Biochemist: What surface of the target does this nanobody cover?

Structural biologist: A mostly helical face of a Fido domain-containing protein from a Candidatus Aenigmatarchaeota archaeon, where nonpolar side chains lie among basic ones. All the structures here are models, and the effects on binding are computed from them, not measured.

Biochemist: These are the sequences, with the nanobody numbered straight along its chain rather than by an antibody scheme.

Target: MNSEYIISKDQIKWINRKYGGGLRSDAEIESALHLGKGKSAFRKIAYLWRAILVGHPFTDGNKRTALITALTMLKACKIKTGKKVNENLVSGIRKIAGENVTNVNRIERLIRYAVTGD

Starting nanobody: QVQLQESGGGLVQPGGSLRLSCAASGLTVSTYDMGWFRQAPGKEREFVAMIYSRDGSTDYADSVKGRFTISRDNGKNTVYLQMDSLKPEDTAVYYCAAPYLSYDSPYDVYPKISWGQGTQVTVSS

Folding the sequences together gives this model.
Amino acid sequence: MNSEYIISKDQIKWINRKYGGGLRSDAEIESALHLGKGKSAFRKIAYLWRAILVGHPFTDGNKRTALITALTMLKACKIKTGKKVNENLVSGIRKIAGENVTNVNRIERLIRYAVTGD
Amino acid sequence: QVQLQESGGGLVQPGGSLRLSCAASGLTVSTYDMGWFRQAPGKEREFVAMIYSRDGSTDYADSVKGRFTISRDNGKNTVYLQMDSLKPEDTAVYYCAAPYLSYDSPYDVYPKISWGQGTQVTVSS
Repeated sequence: MNSEYIISKDQIKWINRKYGGGLRSDAEIESALHLGKGKSAFRKIAYLWRAILVGHPFTDGNKRTALITALTMLKACKIKTGKKVNENLVSGIRKIAGENVTNVNRIERLIRYAVTGD
Repeated sequence: QVQLQESGGGLVQPGGSLRLSCAASGLTVSTYDMGWFRQAPGKEREFVAMIYSRDGSTDYADSVKGRFTISRDNGKNTVYLQMDSLKPEDTAVYYCAAPYLSYDSPYDVYPKISWGQGTQVTVSS
């Protein structure tokens, strides 16, 4: 299996349920998954992060759901993670949520920096 | 080590019923979300039903709502799928599943699924 379909809407919803959230709407998550088809792992994550962190599809746990979603996709793509990557992803999540970042290119750069340091 | 063993599959006529069982070892079904997935030939594995550990609530795929019922027996450490009003399109290998969050390290948290071996259900006249 290629990396095109490494996380489903149902997996994202299940992750959020573990953190006590409820679903308002999954429409933005569905749209993000569609937009990510054929894109790099970083771009796929960026669309999902925008949907989750700015779209607020869940009543609670959006930041934690965004983090675990990214870690899941990076692991499925065999991209190395660890303490530094995790902390950088958390920092990026806080920035996107706090500044209401909607530009997907900017979100992708934050994710790419978190993983590569560039 | 987690092991999930399905049983109860078989050949049944349209409109018939089957009850699948999933006996678990290495985990306690009352503390895990437990579910059923299925895979028809040439198709991707799809969600069928889930029972959630915290409150015992259930969720079903639209294609099976009103016909299938998931339940659990904590004393037997077993999860069930009662399948009624079976249709030819229900023909598939049915898998018991126990999704969980893996915490391999403080920085490596992600969902995993413990899968059973599968049991064949064939609905045919």

Each variant is compared with the parent sequence, meaning the best design so far. What does L101Y in CDR3 do?

Structural biologist: It ranks far worse. The nanobody's Leu101 lies against the target's Trp14 and Lys18. With tyrosine there, no reliable binding mode emerges. The larger, rigid ring may not fit where leucine does, but that is only an inference.

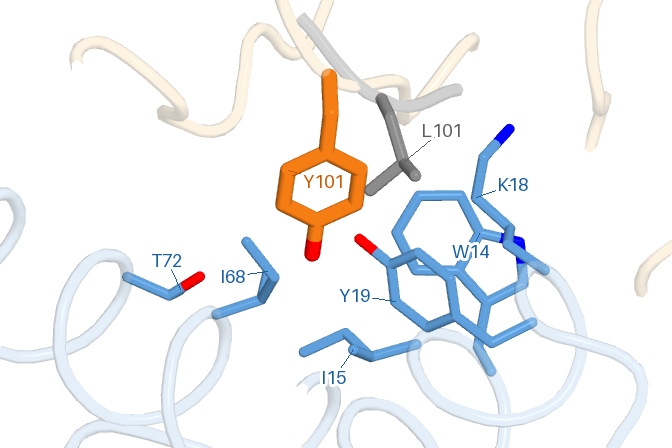
L101Y near the target's Trp14, Lys18 and Tyr19, with the old side chain in gray, the new one in orange and target residues in blue. Each close-up shows one of several predicted models, with close polar atoms joined by dashes; the text follows the consensus of the predictions, so the two can differ.

Biochemist: And the opposite exchange further along the loop, Y107L?

Structural biologist: That is predicted to be strongly deleterious. Tyr107 rests on the target's Gly82, Lys83 and Asn86, and its backbone hydrogen-bonds to Asn86. The leucine variant has no dependable placement on the target. Leucine keeps the same backbone groups, so the likelier loss is the broad ring spanning that patch.

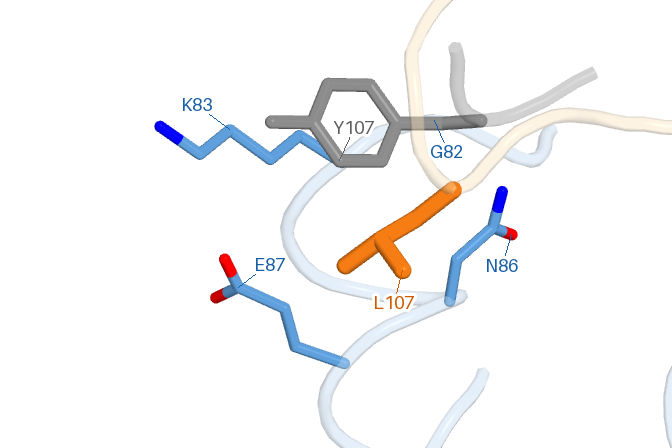
Y107L beside the target's Gly82, Lys83 and Asn86.

Biochemist: What about reversing a charge in CDR1 with D33R?

Structural biologist: It ranks much worse. Asp33 forms a salt bridge with the target's Lys18 and a hydrogen bond with Trp14, whereas the arginine variant's position is uncertain. A long, positive side chain facing a lysine would be expected to repel it.

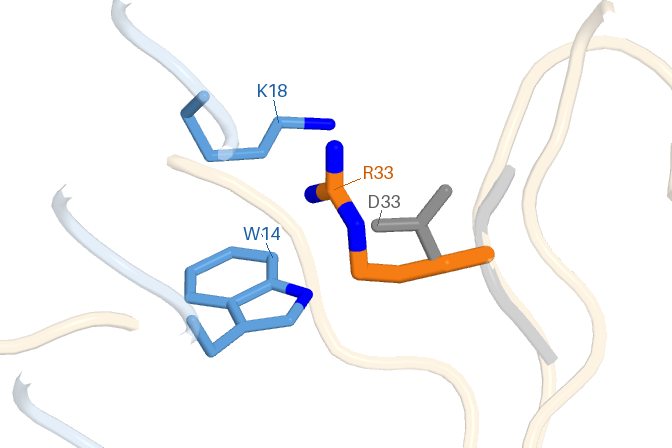
D33R laid onto the earlier design's pose, with the target's Trp14 and Lys18.

Biochemist: How does an uncharged residue fare there, in D33T?

Structural biologist: It is also predicted to be highly deleterious, again without a trustworthy pose. Threonine can hydrogen-bond but cannot form the salt bridge to Lys18. Avoiding repulsion is apparently not enough, which suggests that the carboxylate itself contributes.

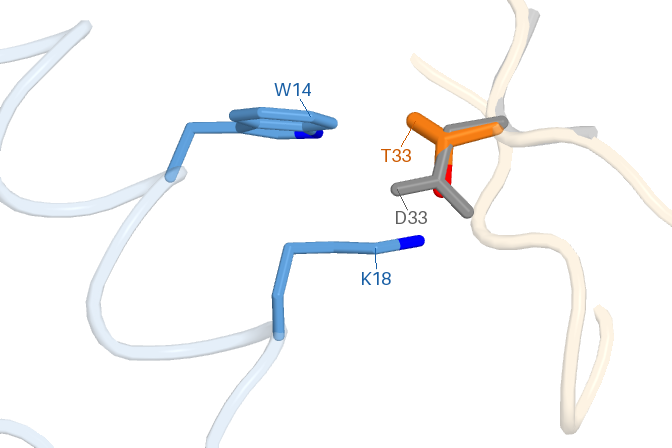
D33T laid onto the earlier design's pose, next to the target's Trp14 and Lys18.

Biochemist: L101D puts another carboxylate near that lysine. What happens?

Structural biologist: The variant ranks far below the parent sequence, and its binding mode is unresolved. Aspartate could in principle pair with Lys18, but it gives up the nonpolar surface that leucine sets against Trp14. Partly burying a charge there is probably costly too.

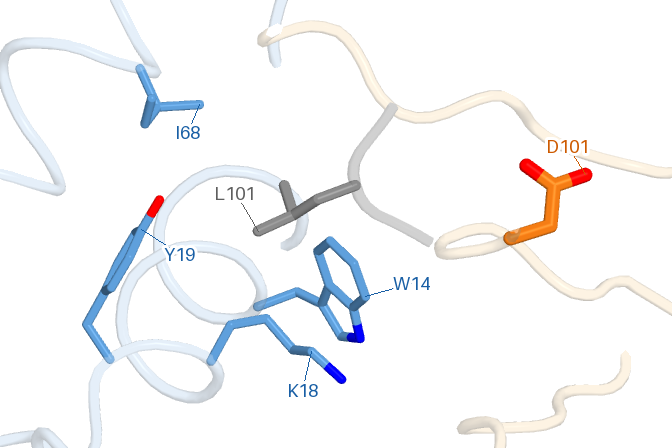
L101D laid onto the earlier design's pose, with the target's Trp14, Lys18, Tyr19 and Ile68.

Biochemist: And L101I, which keeps the size and the nonpolar character?

Structural biologist: Strongly deleterious in the prediction, with no convincing arrangement of the complex. Isoleucine branches closer to the backbone, which changes both its shape and the loop conformations it favors. I infer that the fit against Trp14 and Lys18 depends on leucine's particular geometry.

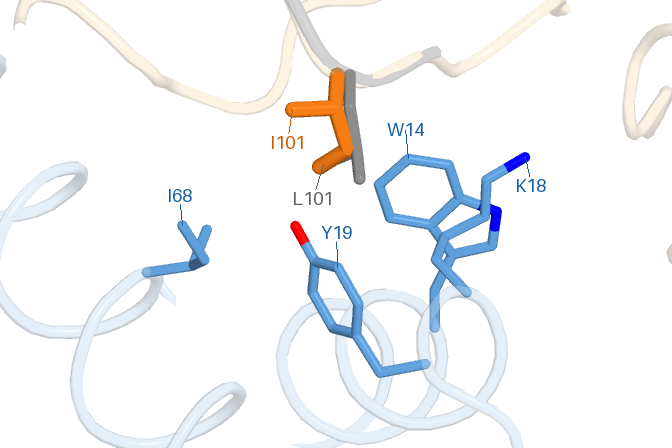
L101I among the target's Trp14, Lys18, Tyr19 and Ile68.

Biochemist: Over in CDR2, what does S57Y do?

Structural biologist: It is predicted to be neutral. Ser57 hydrogen-bonds to the target's Arg17, while tyrosine leans against that arginine instead. The nanobody's Asp33 and Tyr52 also pick up packing with Trp14, and its Asp59 forms a salt bridge to the target's Lys13. These extra contacts bring no net gain, so the serine stays.

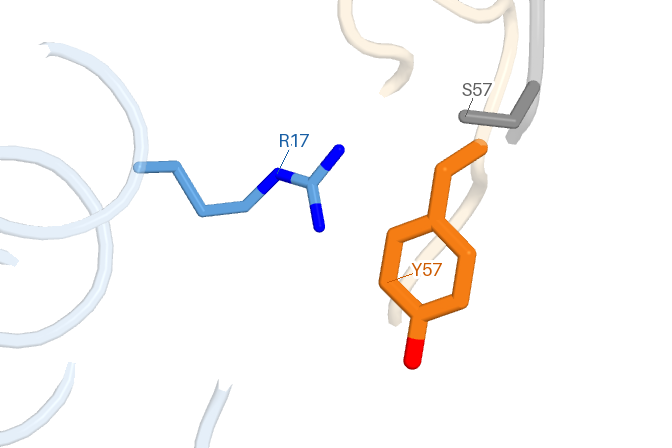
S57Y next to the target's Arg17.

Biochemist: What about K112S in CDR3?

Structural biologist: It ranks far worse. Lys112 has no persistent contact with the target, yet the serine variant cannot be placed with confidence. The contacts don't explain this. The lysine might support the loop's own conformation.

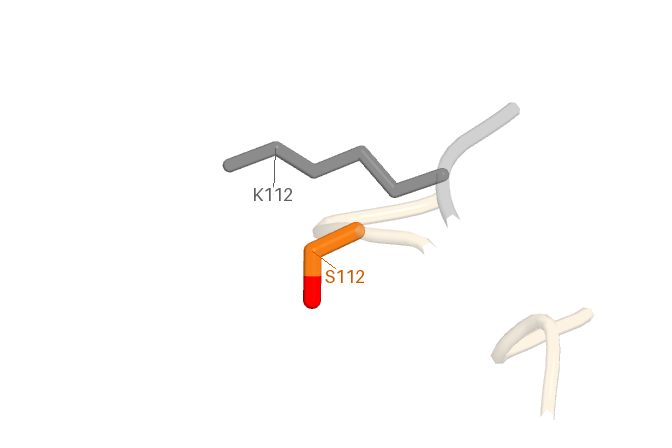
K112S laid onto the earlier design's pose, with no target residue near enough to be drawn.

Biochemist: And its neighbor, with P111Y?

Structural biologist: That ranks better and becomes the parent sequence. Pro111 sits against the target's Trp14, Ile15 and Thr72. Tyrosine keeps those contacts, reaches Gln11 and adds a hydrogen bond from its backbone to Thr72. The nanobody's Asp33 also now presses against Trp14. The longer side chain may fill the space more fully, and replacing proline frees a backbone NH and relaxes the local geometry, which could allow the new bond.

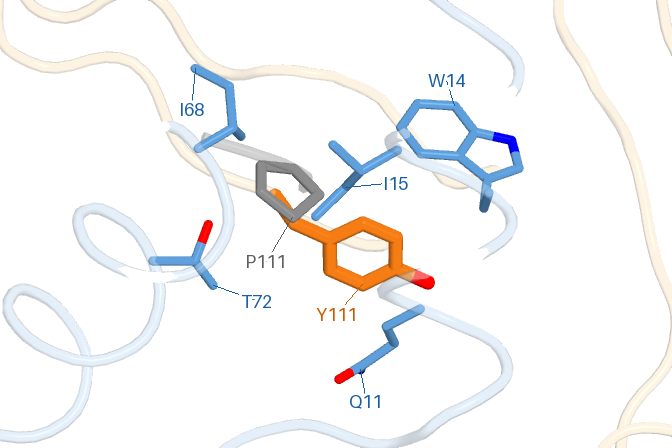
P111Y among the target's Gln11, Trp14, Ile15 and Thr72.

Biochemist: With Tyr111 in place, how does Y52W in CDR2 compare?

Structural biologist: It is predicted to be very deleterious. Tyr52 lies against the target's Arg17, and tryptophan touches both Arg17 and Trp14. The nanobody's Phe37, Phe47 and Met50 also meet Trp14, but Asp33 loses its hydrogen bond and packing with that residue, and Phe47 leaves the target's Asp10. The bigger ring seems to rearrange the interface, and the new contacts apparently fail to replace the old.

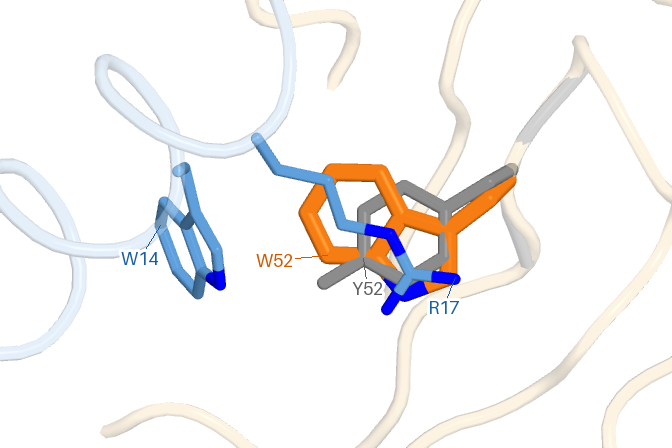
Y52W beside the target's Trp14 and Arg17.

Biochemist: Back at position 111, what does Y111L give?

Structural biologist: A variant that ranks better, so leucine is carried forward. It keeps tyrosine's contacts with Gln11, Trp14, Ile15 and Thr72, including the backbone hydrogen bond, and the nanobody's Ile113 now reaches Gln11. An aromatic ring is evidently unnecessary. Both replacements for proline make the backbone bond, and leucine may simply fit this largely nonpolar site more comfortably.

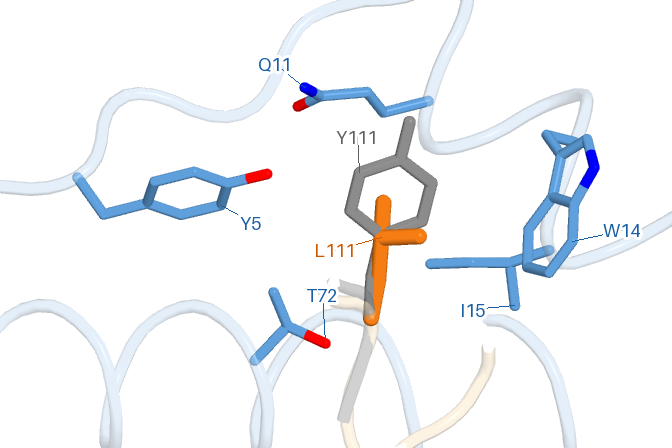
Y111L among the target's Gln11, Trp14, Ile15 and Thr72.

Biochemist: What happens when Y100F removes a hydroxyl from CDR3?

Structural biologist: The ranking is about the same, and the parent sequence stands. Either ring only grazes the target's Trp14, so the hydroxyl seems to add little. A contact appears between the nanobody's Glu44 and the target's Tyr5, without a predicted benefit.

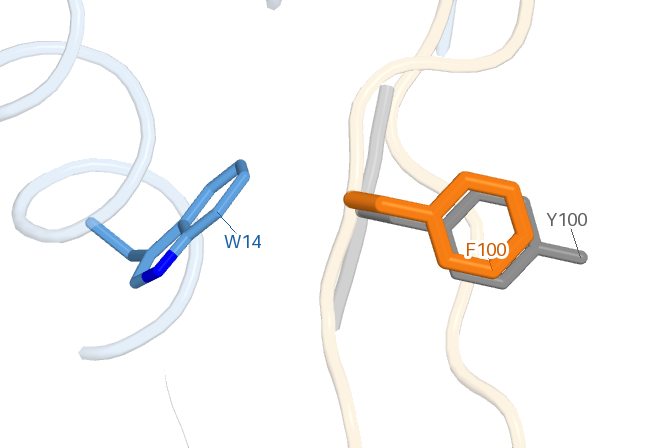
Y100F near the target's Trp14.

Biochemist: And S57E, with an acid facing the arginine?

Structural biologist: Neutral in the prediction, so it is not kept. Serine's hydrogen bond to Arg17 becomes a salt bridge, but the attraction may be offset by the cost of shedding water and ordering a longer side chain. Serine, tyrosine and glutamate each engage Arg17, and all rank alike.

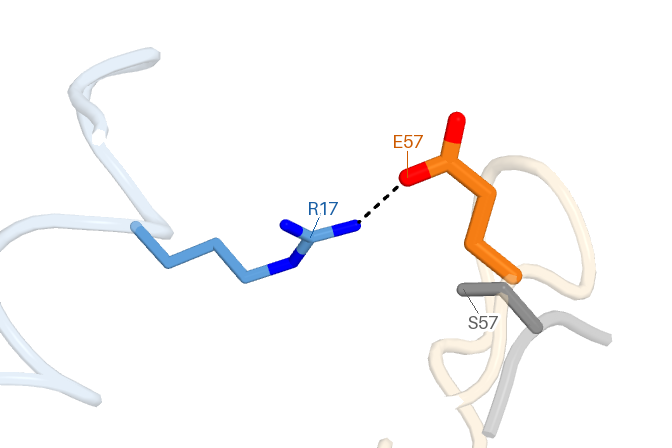
S57E next to the target's Arg17.

Biochemist: How does L101S fare?

Structural biologist: It ranks much worse. In the current parent sequence Leu101 packs against the target's Trp14, while serine loses that contact and merely brushes Lys18 and Tyr19. The nanobody's Met50 gains contact with Trp14, but its Tyr107 comes away from Gly82. Serine is probably too small and polar to substitute. Together with the other mutations here, that points to a need for both leucine's nonpolar bulk and its shape.

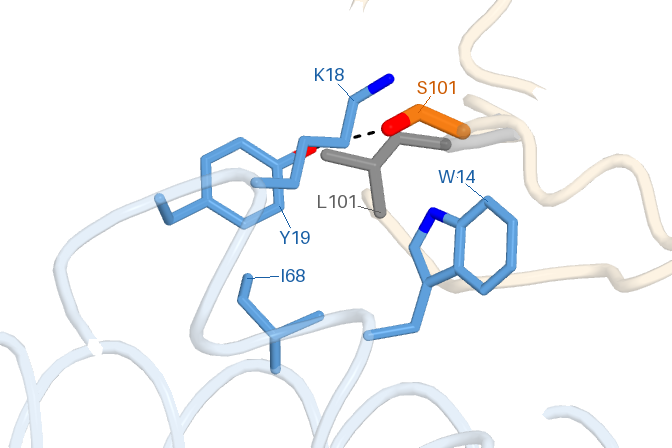
L101S with the target's Trp14, Lys18 and Tyr19.

Biochemist: What about removing a side chain altogether, in D33G?

Structural biologist: That is predicted to be strongly deleterious. Glycine makes no lasting target contact, so the salt bridge to Lys18 goes, along with the hydrogen bond and packing at Trp14. The nanobody's Leu101 and Leu111 also lose Trp14. Its Phe37 and Met50 meet that ring instead, and its Tyr32 touches Lys18. This suggests that Asp33 helps keep the surrounding interface aligned, though glycine's flexibility could also play a part.

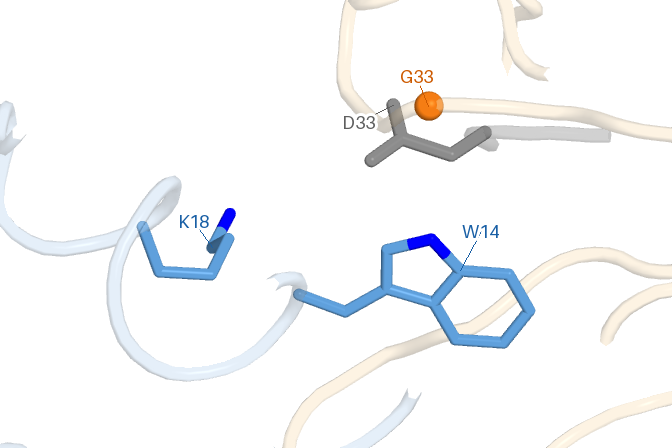
D33G beside the target's Trp14 and Lys18.

Biochemist: And D108I in CDR3?

Structural biologist: It ranks level with the parent sequence and is not adopted. Asp108 touches the target's Thr81 and hydrogen-bonds to it and to the backbone of Gly82. Isoleucine only rests against Gly82. Those hydrogen bonds to a target loop may be worth little more than the bonds to water they replace.

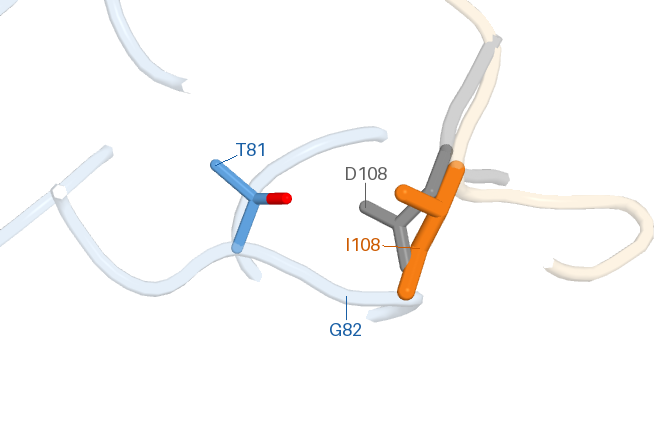
D108I near the target's Thr81 and Gly82.

Biochemist: Which design comes out on top?

Structural biologist: The one from the Y111L step, which differs from the start only by P111L. It ranks far better than the starting nanobody, and its interface is predicted with confidence.

Final nanobody: QVQLQESGGGLVQPGGSLRLSCAASGLTVSTYDMGWFRQAPGKEREFVAMIYSRDGSTDYADSVKGRFTISRDNGKNTVYLQMDSLKPEDTAVYYCAAPYLSYDSPYDVYLKISWGQGTQVTVSS

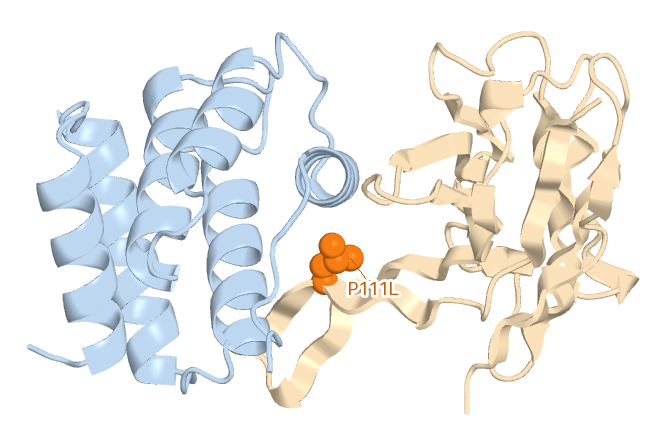
The whole final complex, with the target in pale blue, the nanobody in pale orange and the P111L side chain as orange spheres.

Biochemist: So what does this target want from a binder?

Structural biologist: The predictions favor an interface built around the target's Trp14. On the nanobody, that means aspartate at 33, bonding to Trp14 and Lys18, and leucine at 101 against the tryptophan ring. At 111 they favor leucine over tyrosine, and tyrosine over proline, with the side chain covering Gln11, Trp14, Ile15 and Thr72 and the backbone bonding to Thr72.

They also favor keeping the nanobody's Tyr52 against Arg17, its Tyr107 across Gly82, Lys83 and Asn86, and its Lys112 despite the lack of steady contact. Positions 57, 100 and 108 tolerate the mutations tried but gain nothing. Other contacts, such as the nanobody's Val109 on Ile68, Tyr110 on Thr72 and Lys75, and Asp104 paired with Lys75, remain untested.

The changes to avoid, by these predictions, are losing the acid at 33, altering the size, polarity or branching at 101, enlarging the ring at 52 and trading the ring at 107 for leucine. Extra contacts with Trp14 are not favored when they displace those already there.